Designing a minibinder for odorant-binding protein 2

A protein surface that mixes oily and charged side chains poses an awkward chemical problem. A binder gains by shielding the oily parts from water, but it pays for any charge it buries without a partner. Odorant-binding protein 2 from Microgastrinae offers such a site, a largely helical surface where methionines, leucines and phenylalanines lie among lysines and glutamates.

The target sequence: MKSIIFLGVLLTVLISNKAEAKSVQKRECPFKKPFEANAPKCMDKISEENMGRMMQGNMDNDEIRCFVGCVFENAGFVKDNKVQMDKVREAVDNFVDDYKYSKEVGDQVYGVVSDCAPQAEKGANNCEVSSNLLICFKTNNKFT

The starting binder, 64 residues long: SVTDEDVDRVLAAHPVEAVRRRMLFFAIERFFGPEDPGPPREAELMGMLAMRLYRTGDLFPDAQ

This is the structural model for those sequences.
């Protein structure tokens, strides 16, 4: 009961304060729309428990890594343990157009993915390559 | 620990579309933005909400 009340109050405050949040940071990334478009195809590959861990930013679990792998494979970003840079360019170009970024910002974002790809491709399978790529991009993208 | 009753309470108190929007924003922030170490119970609840909305067809209504 006490934990339920505390949690309920917290969610109510977070939902209400989101409209007034003064530090809405830009969380823009070329993978967001492709991920949302392809995630429905992959939802049967992840349990409720691991969805919760994933929401905490946990990538140490093979099921979570393979959920990301399923999404990136369906989006065309990873195939046969290789990052598909032509598909990445297409996603970056769409992202630049959608958000009215300059071509120069687009090239910088593409460059981050290009720099991450060799290290990500050291993964043993598409699950690891995809999750490695996402982690590396999150760590290194400073442009959007 | 977060329960199905907690999920029911949230969905009873808020429109499904508002819950979906908050949940998707939260998920996007965890995967694609800088790390934000929000409360662990919030992440657990958001995961349970995601699975509930997926099962009811409300998570990705445009993905037919």
């Amino acid at each position: 009961m006490k934990s339920i009340i505390f949690l309920g109050v917290l969610l109510t405050v977070l939902i209400s304060n989101k409209a007034e949040a003064k530090s809405v940071q830009k969380r823009e990334c070329p993978f967001k729309k492709p991920f949302e478009a392809n995630a429905p195809k992959c939802m049967d590959k992840i349990s409720e428990e691991n969805m919760g861990r994933m929401m905490q930013g946990n990538m140490d679990n093979d099921e979570i890594r393979c959920f990301v792998g399923c999404v990136f494979e369906n989006a065309g970003f990873v195939k046969d343990n290789k990052v598909q840079m032509d598909k990445v360019r297409e996603a970056v170009d769409n992202f630049v157009d959608d958000y009215k970024y300059s071509k120069e910002v687009g090239d910088q974002v593409y460059g981050v993915v290009s720099d991450c790809a060799p290290q990500a491709e050291k993964g043993a399978n598409n699950c690891e390559v995809s999750s490695n790529l996402l982690i590396c991009f999150k760590t290194n993208n400073k442009f959007t | 620990s977060v329960t199905d009753e907690d999920v029911d309470r949230v969905l009873a108190a808020h429109p499904v579309e508002a819950v979906r929007r908050r949940m998707l924003f939260f998920a996007i922030e965890r995967f694609f933005g800088p790390e934000d170490p929000g409360p662990p119970r919030e992440a657990e609840l958001m995961g349970m909400l995601a699975m509930r909305l997926y099962r009811t067809g409300d998570l990705f209504p445009d993905a037919q």

All structures and effects described here come from computation, not from experiment. Each trial makes one change to the reference, the best design so far, and is ranked against it.

Trial 1 makes Ala27→Tyr in the binder's second helix, and predicted affinity decreases as a result. A methyl group gives way to a large aromatic ring that needs much more room. Neither the starting design nor this variant can be placed reliably on the target, however, so no particular contact can be blamed.

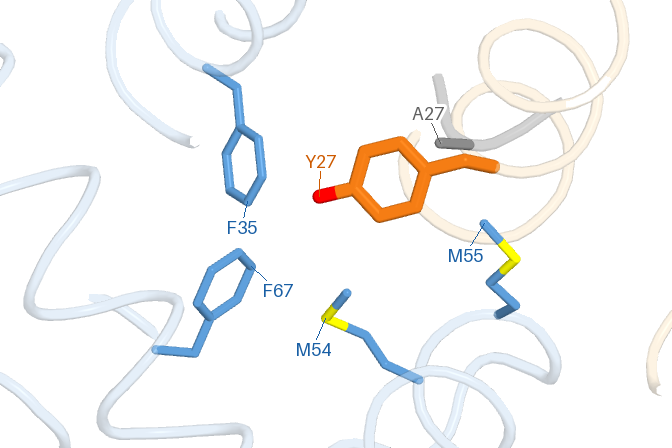
Ala27→Tyr near target Phe35, Met54 and Met55, with the old side chain gray, the new one orange and target residues blue, as in every close-up. Only one of the repeated predictions is pictured each time, with dashes for its possible hydrogen bonds; the text counts only contacts that most of the models share.

With Met51→Lys introduced in the binder's third helix, predicted affinity holds steady. Lysine is long and flexible like methionine but ends in a positive charge. How the proteins meet remains uncertain, and the starting design stays the reference.

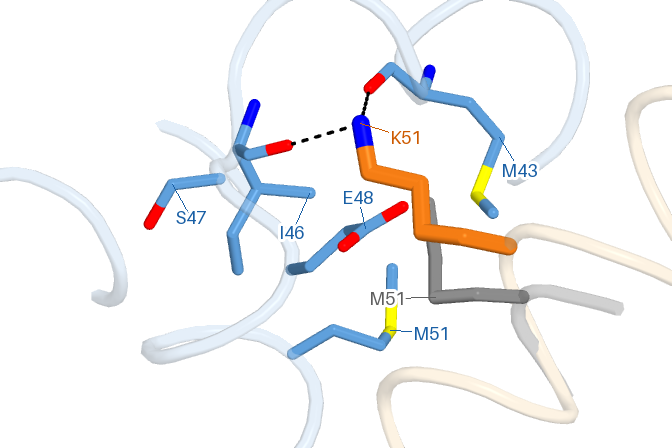
Met51→Lys with target Met43, Glu48 and Met51.

Next door, Ala50→Phe has a neutral influence on modelled binding. The ring adds considerable hydrophobic surface to the third helix, but that is not enough to give the binder a well-defined position.

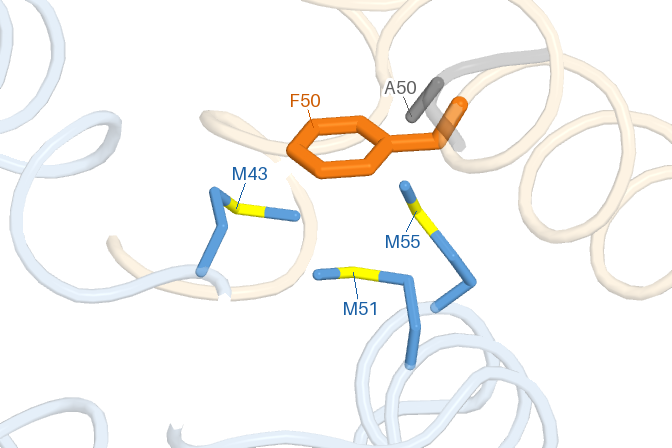
Ala50→Phe with target Met43, Met51 and Met55.

Trial 4 sets Val2→Leu against the reference, and predicted binding is a tie. The change adds one carbon to a nonpolar side chain in the binder's N-terminal loop, leaving the binding mode unresolved.

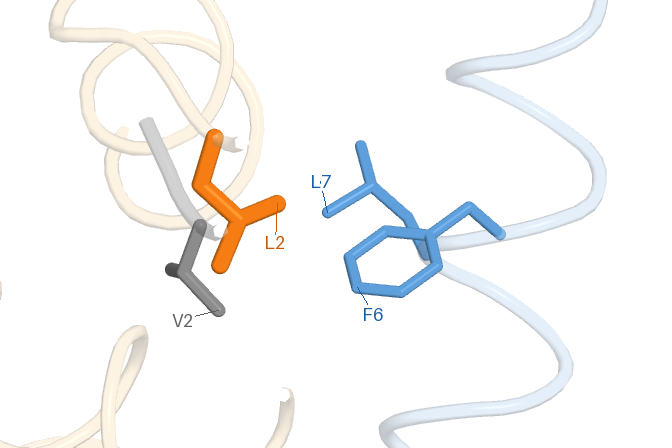
Val2→Leu with target Phe6 and Leu7.

The His14→Ile variant's computed affinity probably sinks below that of the reference. A binder loop loses a polar ring and gains a branched hydrocarbon. Without a dependable model of the complex, the cause of the decline is unknown.

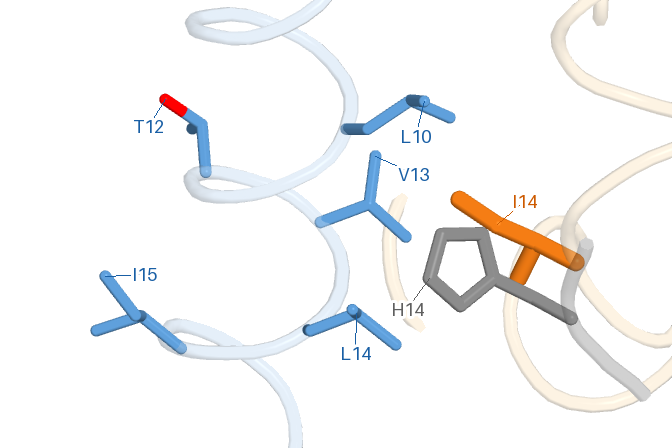
His14→Ile with target Leu10, Leu14 and Ile15.

For Arg30→Asn, the model predicts impaired binding. The binder's second helix gives up both reach and a positive charge. Either could matter, but the placement is still too uncertain to say, and the starting design remains the reference.

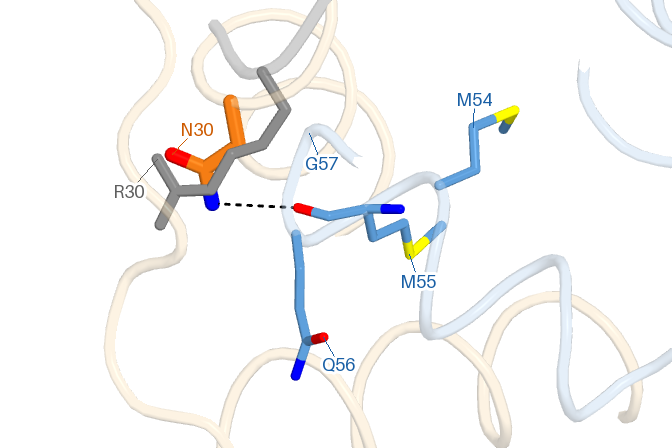
Arg30→Asn with target Met54, Met55 and Gln56.

As a result of Phe31→Leu in trial 7, predicted affinity increases. The binder now takes a well-defined position, with Leu31 on its second helix nestled against target Phe35, Met54 and Leu134. Leucine keeps the oily character of phenylalanine while replacing a broad, rigid ring with a smaller branched group, which plausibly fits this hydrophobic patch better. The old ring has no reliable contacts to compare, so that reading is an inference. This variant becomes the reference.

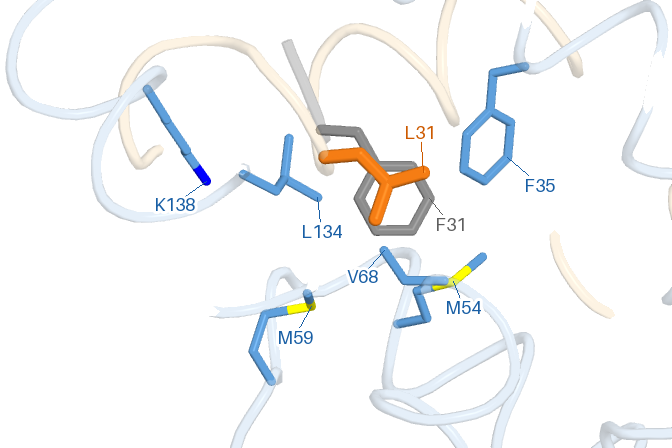
Phe31→Leu with target Phe35, Met54 and Leu134.

With Phe25→Asp introduced in the same helix, predicted affinity rises sharply. In the reference, the phenylalanine lies against target Ser23 and Lys26, polar company for an aromatic ring. Aspartate instead forms a salt bridge, a pairing of opposite charges, with target Lys32. Elsewhere, binder Arg21 gains a salt bridge to target Glu36, and binder Glu35 pairs with target Lys138.

The arrangement also brings like charges together: binder Asp25 is near target Glu36, and binder Arg21 is near target Lys32. The attractions appear to outweigh those repulsions, as can happen when an acid and a base face a complementary pair. Asp25 joins Leu31 in the reference.

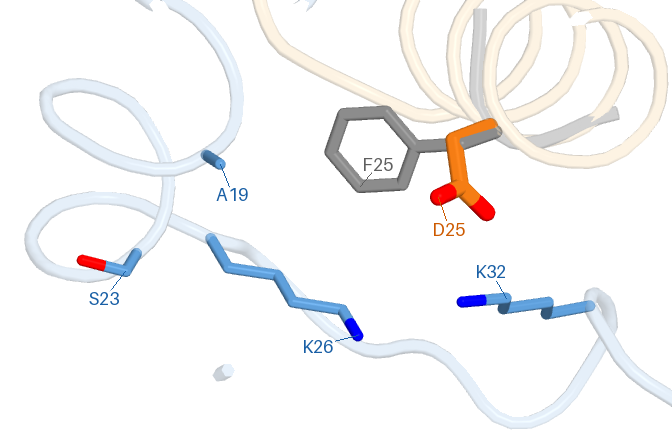
Phe25→Asp with target Ser23, Lys26 and Lys32.

Leu31→Tyr strongly disfavors binding in the model. Tyrosine still touches target Met54 and Leu134, but it leaves Phe35, reaches Gly57 and Met59, and hydrogen bonds to the backbone of Met54 and Asn58. Other contacts rearrange too. Binder Met23 and Phe26 lose their hold on target Met55, while the third helix picks up contacts with target Met43, Gly52 and Met55.

Both aromatic residues tried at position 31 rank below leucine, suggesting that a ring is too bulky or the wrong shape here. New hydrogen bonds need not compensate, since polar groups must give up bonds with water to make them. Leu31 stays.

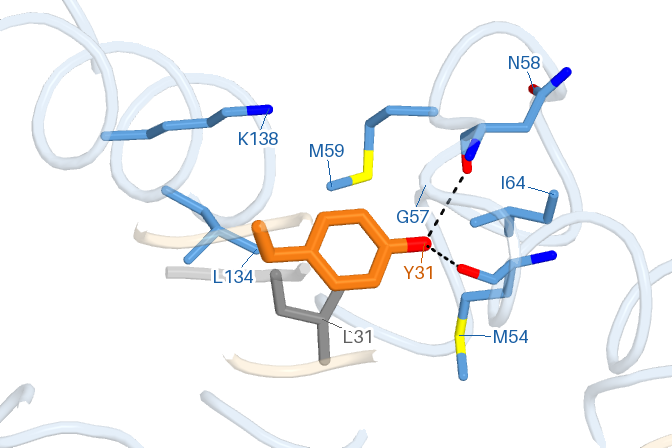
Leu31→Tyr with target Met54, Asn58, Met59 and Leu134.

Trial 10 compares Met23→Val with the reference, and the predicted advantage goes to the variant. Methionine at this second-helix position rests on target Met55, whereas the shorter valine only grazes it. The contacts do not explain why less packing should help. One possibility is that valine has less flexibility to lose on binding. Val23 is carried forward with Asp25 and Leu31.

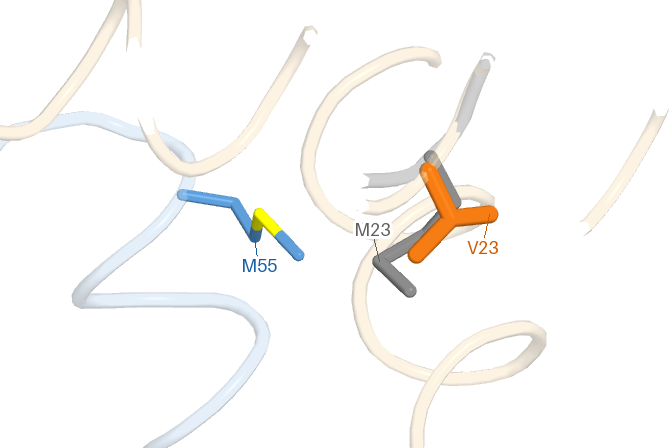
Met23→Val with target Met55.

The Asp36→Pro variant's predicted affinity probably stays level with the reference. Neither residue makes lasting contact with the target, but proline removes a charge and stiffens this binder loop. Neighboring Glu35 switches its salt bridge from target Lys138 to Arg27, and binder Arg30 loses its hydrogen bond to the backbone of target Met55. The gains and losses may roughly cancel, and the change is not kept.

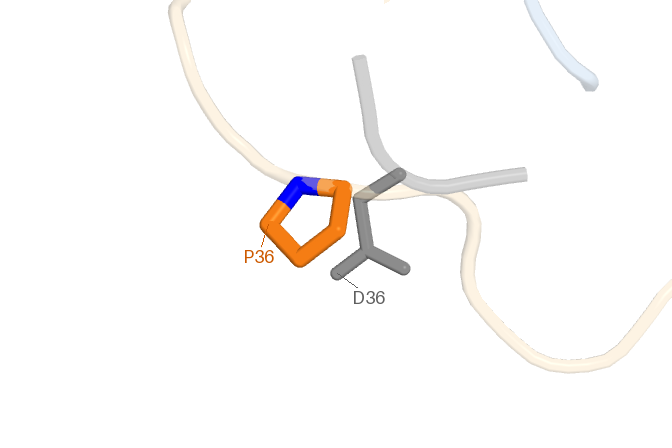
Asp36→Pro, with no target residue near enough to draw.

For Tyr54→His in the third helix, the model returns unaltered binding. Tyrosine lies against target Met43 and Asp44 and hydrogen bonds to the latter. The smaller histidine keeps only Met43, while binder Phe60 gains contact with target Glu36. The hydrogen bond therefore seems dispensable or compensated. The reference keeps Tyr54.

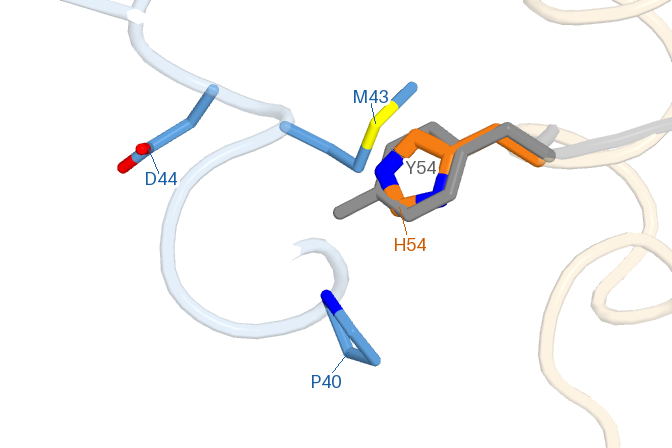
Tyr54→His with target Pro40, Met43 and Asp44.

Trial 13 makes Ile28→Met in the second helix, and predicted affinity holds. Both side chains press against target Lys32 and Phe35, reasonable partners because lysine has a hydrocarbon stem beneath its charged tip. The binder shifts, separating its Val10 from target Leu11 and its His14 from target Ile15. Binder Arg21 also moves away from the like charge of target Lys32, which may offset the lost packing. Ile28 is retained.

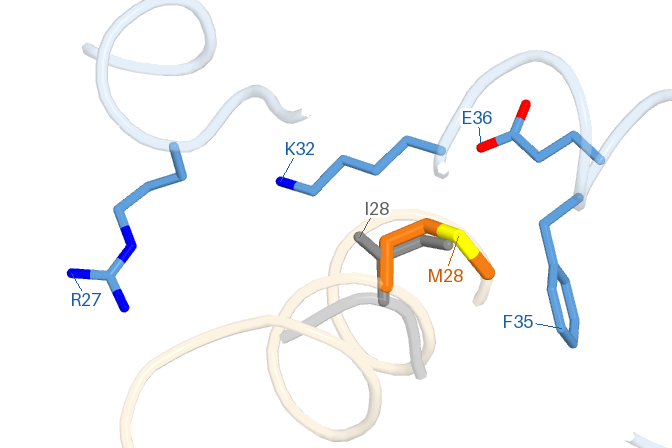
Ile28→Met with target Lys32 and Phe35.

With Thr56→Ser introduced, computed affinity holds steady. This third-helix position keeps its hydroxyl, loses a methyl group and has no consistent target partner in either form. Binder Val10 comes away from target Leu11 at no evident cost, and the reference is unchanged.

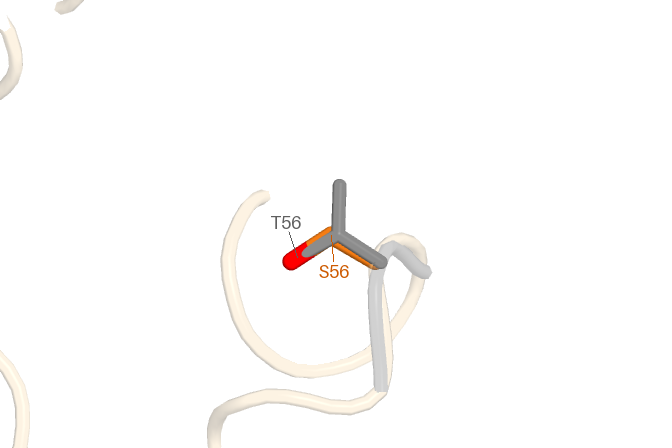
Thr56→Ser, with no target residue within drawing range.

Ile28→Arg is predicted to disfavor binding. Arginine forms a salt bridge with target Glu36, but it abandons Phe35 and brings a positive charge close to Lys32. Meanwhile binder Arg21 loses its own bridge to target Glu36, so the new pairing merely replaces an existing one. Binder His14 also parts from target Ile15, although binder Phe32 gains contact with target Lys32. Isoleucine and methionine both reach target Phe35 and rank alike, which suggests that nonpolar packing is the useful job of position 28. Isoleucine stays.

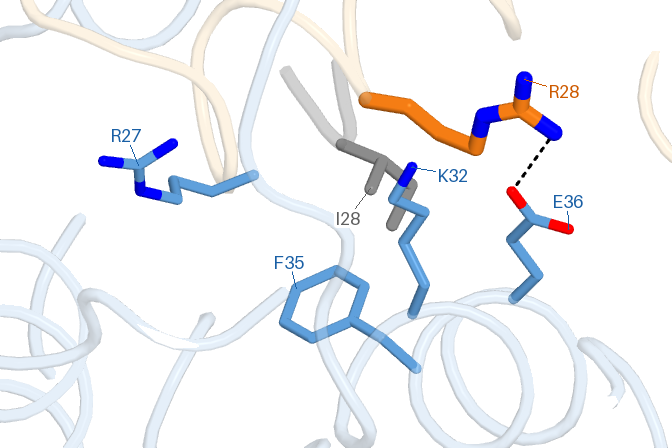
Ile28→Arg with target Lys32, Phe35 and Glu36.

His14→Asn against the reference is a tie in predicted binding. Histidine leans on target Ile15, while asparagine touches the adjacent Leu14, so the loop appears to accept another polar residue. Isoleucine fares worse at this position in trial 5, but in a different background, so any preference for polarity is tentative. His14 is kept.

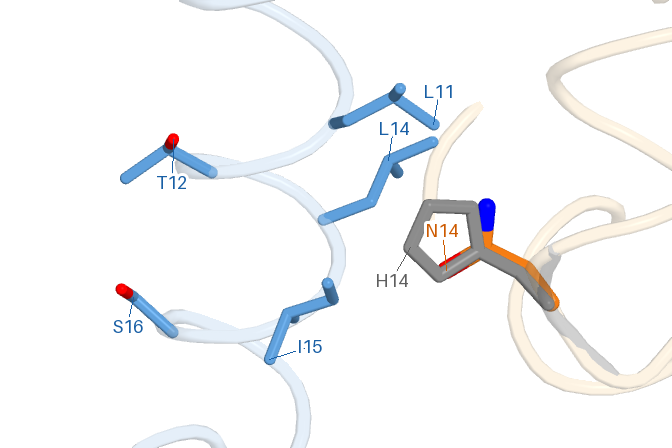
His14→Asn with target Leu14 and Ile15.

The Arg9→Asp variant's modelled affinity probably stays level with the reference. Arginine, on the binder's first helix, has no stable target contact, and aspartate just brushes target Leu7. Binder Val10 again loses target Leu11. Reversing the charge likely matters little because neither residue has a charged partner on the target. The change is set aside.

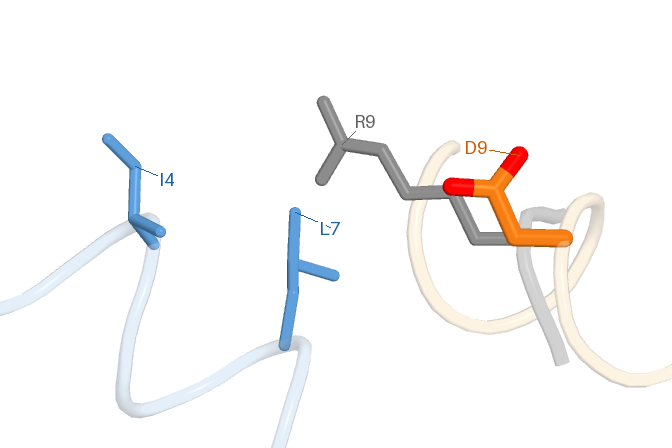
Arg9→Asp with target Ile4 and Leu7.

For Ala27→Leu, the prediction is unaltered binding. Alanine touches target Met55, and leucine extends that contact to target Phe35 and Met51, while binder Ile28 picks up target Cys29. The chemistry looks well matched, and the contacts do not explain why it brings no gain. Tyrosine at this position does not help the starting design either, so extra bulk shows no benefit here. Ala27 remains.

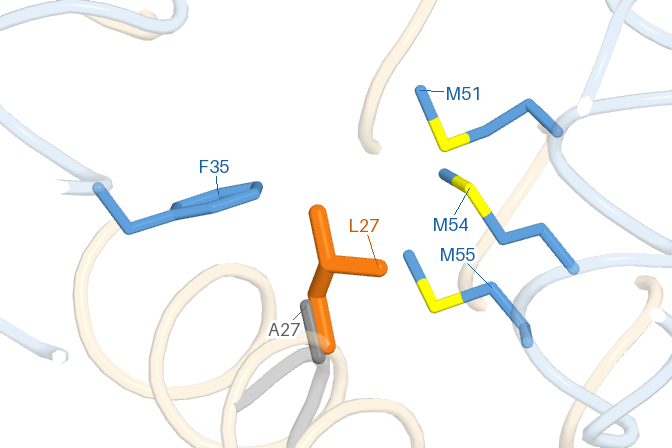
Ala27→Leu with target Phe35, Met51 and Met55.

Trial 19 makes Arg9→Ile, and predicted affinity holds. Like arginine, isoleucine finds no regular partner on the target. Positive, negative and nonpolar side chains all rank alike here, as expected of a position at the margin of the interface, and the reference stands.

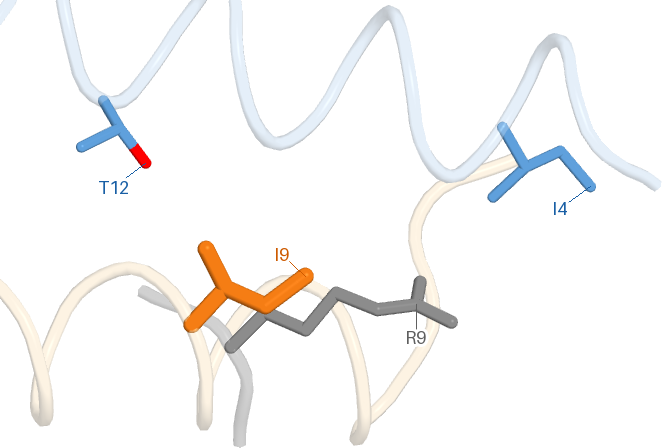
Arg9→Ile with target Ile4 and Thr12.

The best design overall carries Met23→Val + Phe25→Asp + Phe31→Leu, all in the second helix. Its predicted binding ranks far above that of the start, and its interface is modelled with confidence.

Its sequence: SVTDEDVDRVLAAHPVEAVRRRVLDFAIERLFGPEDPGPPREAELMGMLAMRLYRTGDLFPDAQ

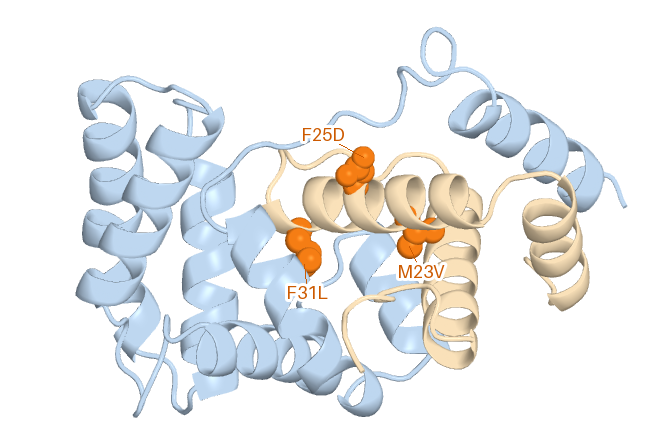
The whole final complex, with the target pale blue, the binder pale orange and the side chains that differ from the start as orange spheres.

The predictions favor a binder whose second helix matches the oily and charged parts of this site side by side. For the oily part, they favor leucine at binder position 31, against target Phe35, Met54 and Leu134, and isoleucine or methionine at position 28. Small nonpolar residues suffice beside target Met55, with valine preferred to methionine at position 23 and alanine adequate at 27. For the charged part, they favor aspartate at position 25, opposite target Lys32, alongside the bridge from binder Arg21 to target Glu36.

Other residues complete the modelled interface, though their individual worth is less well tested. Binder Phe32 sits in a hydrophobic cluster that includes target Phe31, Phe35 and Phe72, and binder Phe26 and Arg30 hold target Met55. Binder Glu29, Glu35 and Arg55 pair with target Arg27, Lys138 and Glu48, respectively. Binder positions 9, 36 and 56 tolerate the replacements tried.

The predictions argue against aromatic rings at binder positions 25 and 31 and arginine at 28. With less structural support, they also argue against tyrosine at 27, asparagine at 30 and isoleucine at 14. An added hydrogen bond or salt bridge is not favored for its own sake, and is best judged together with the contacts it displaces.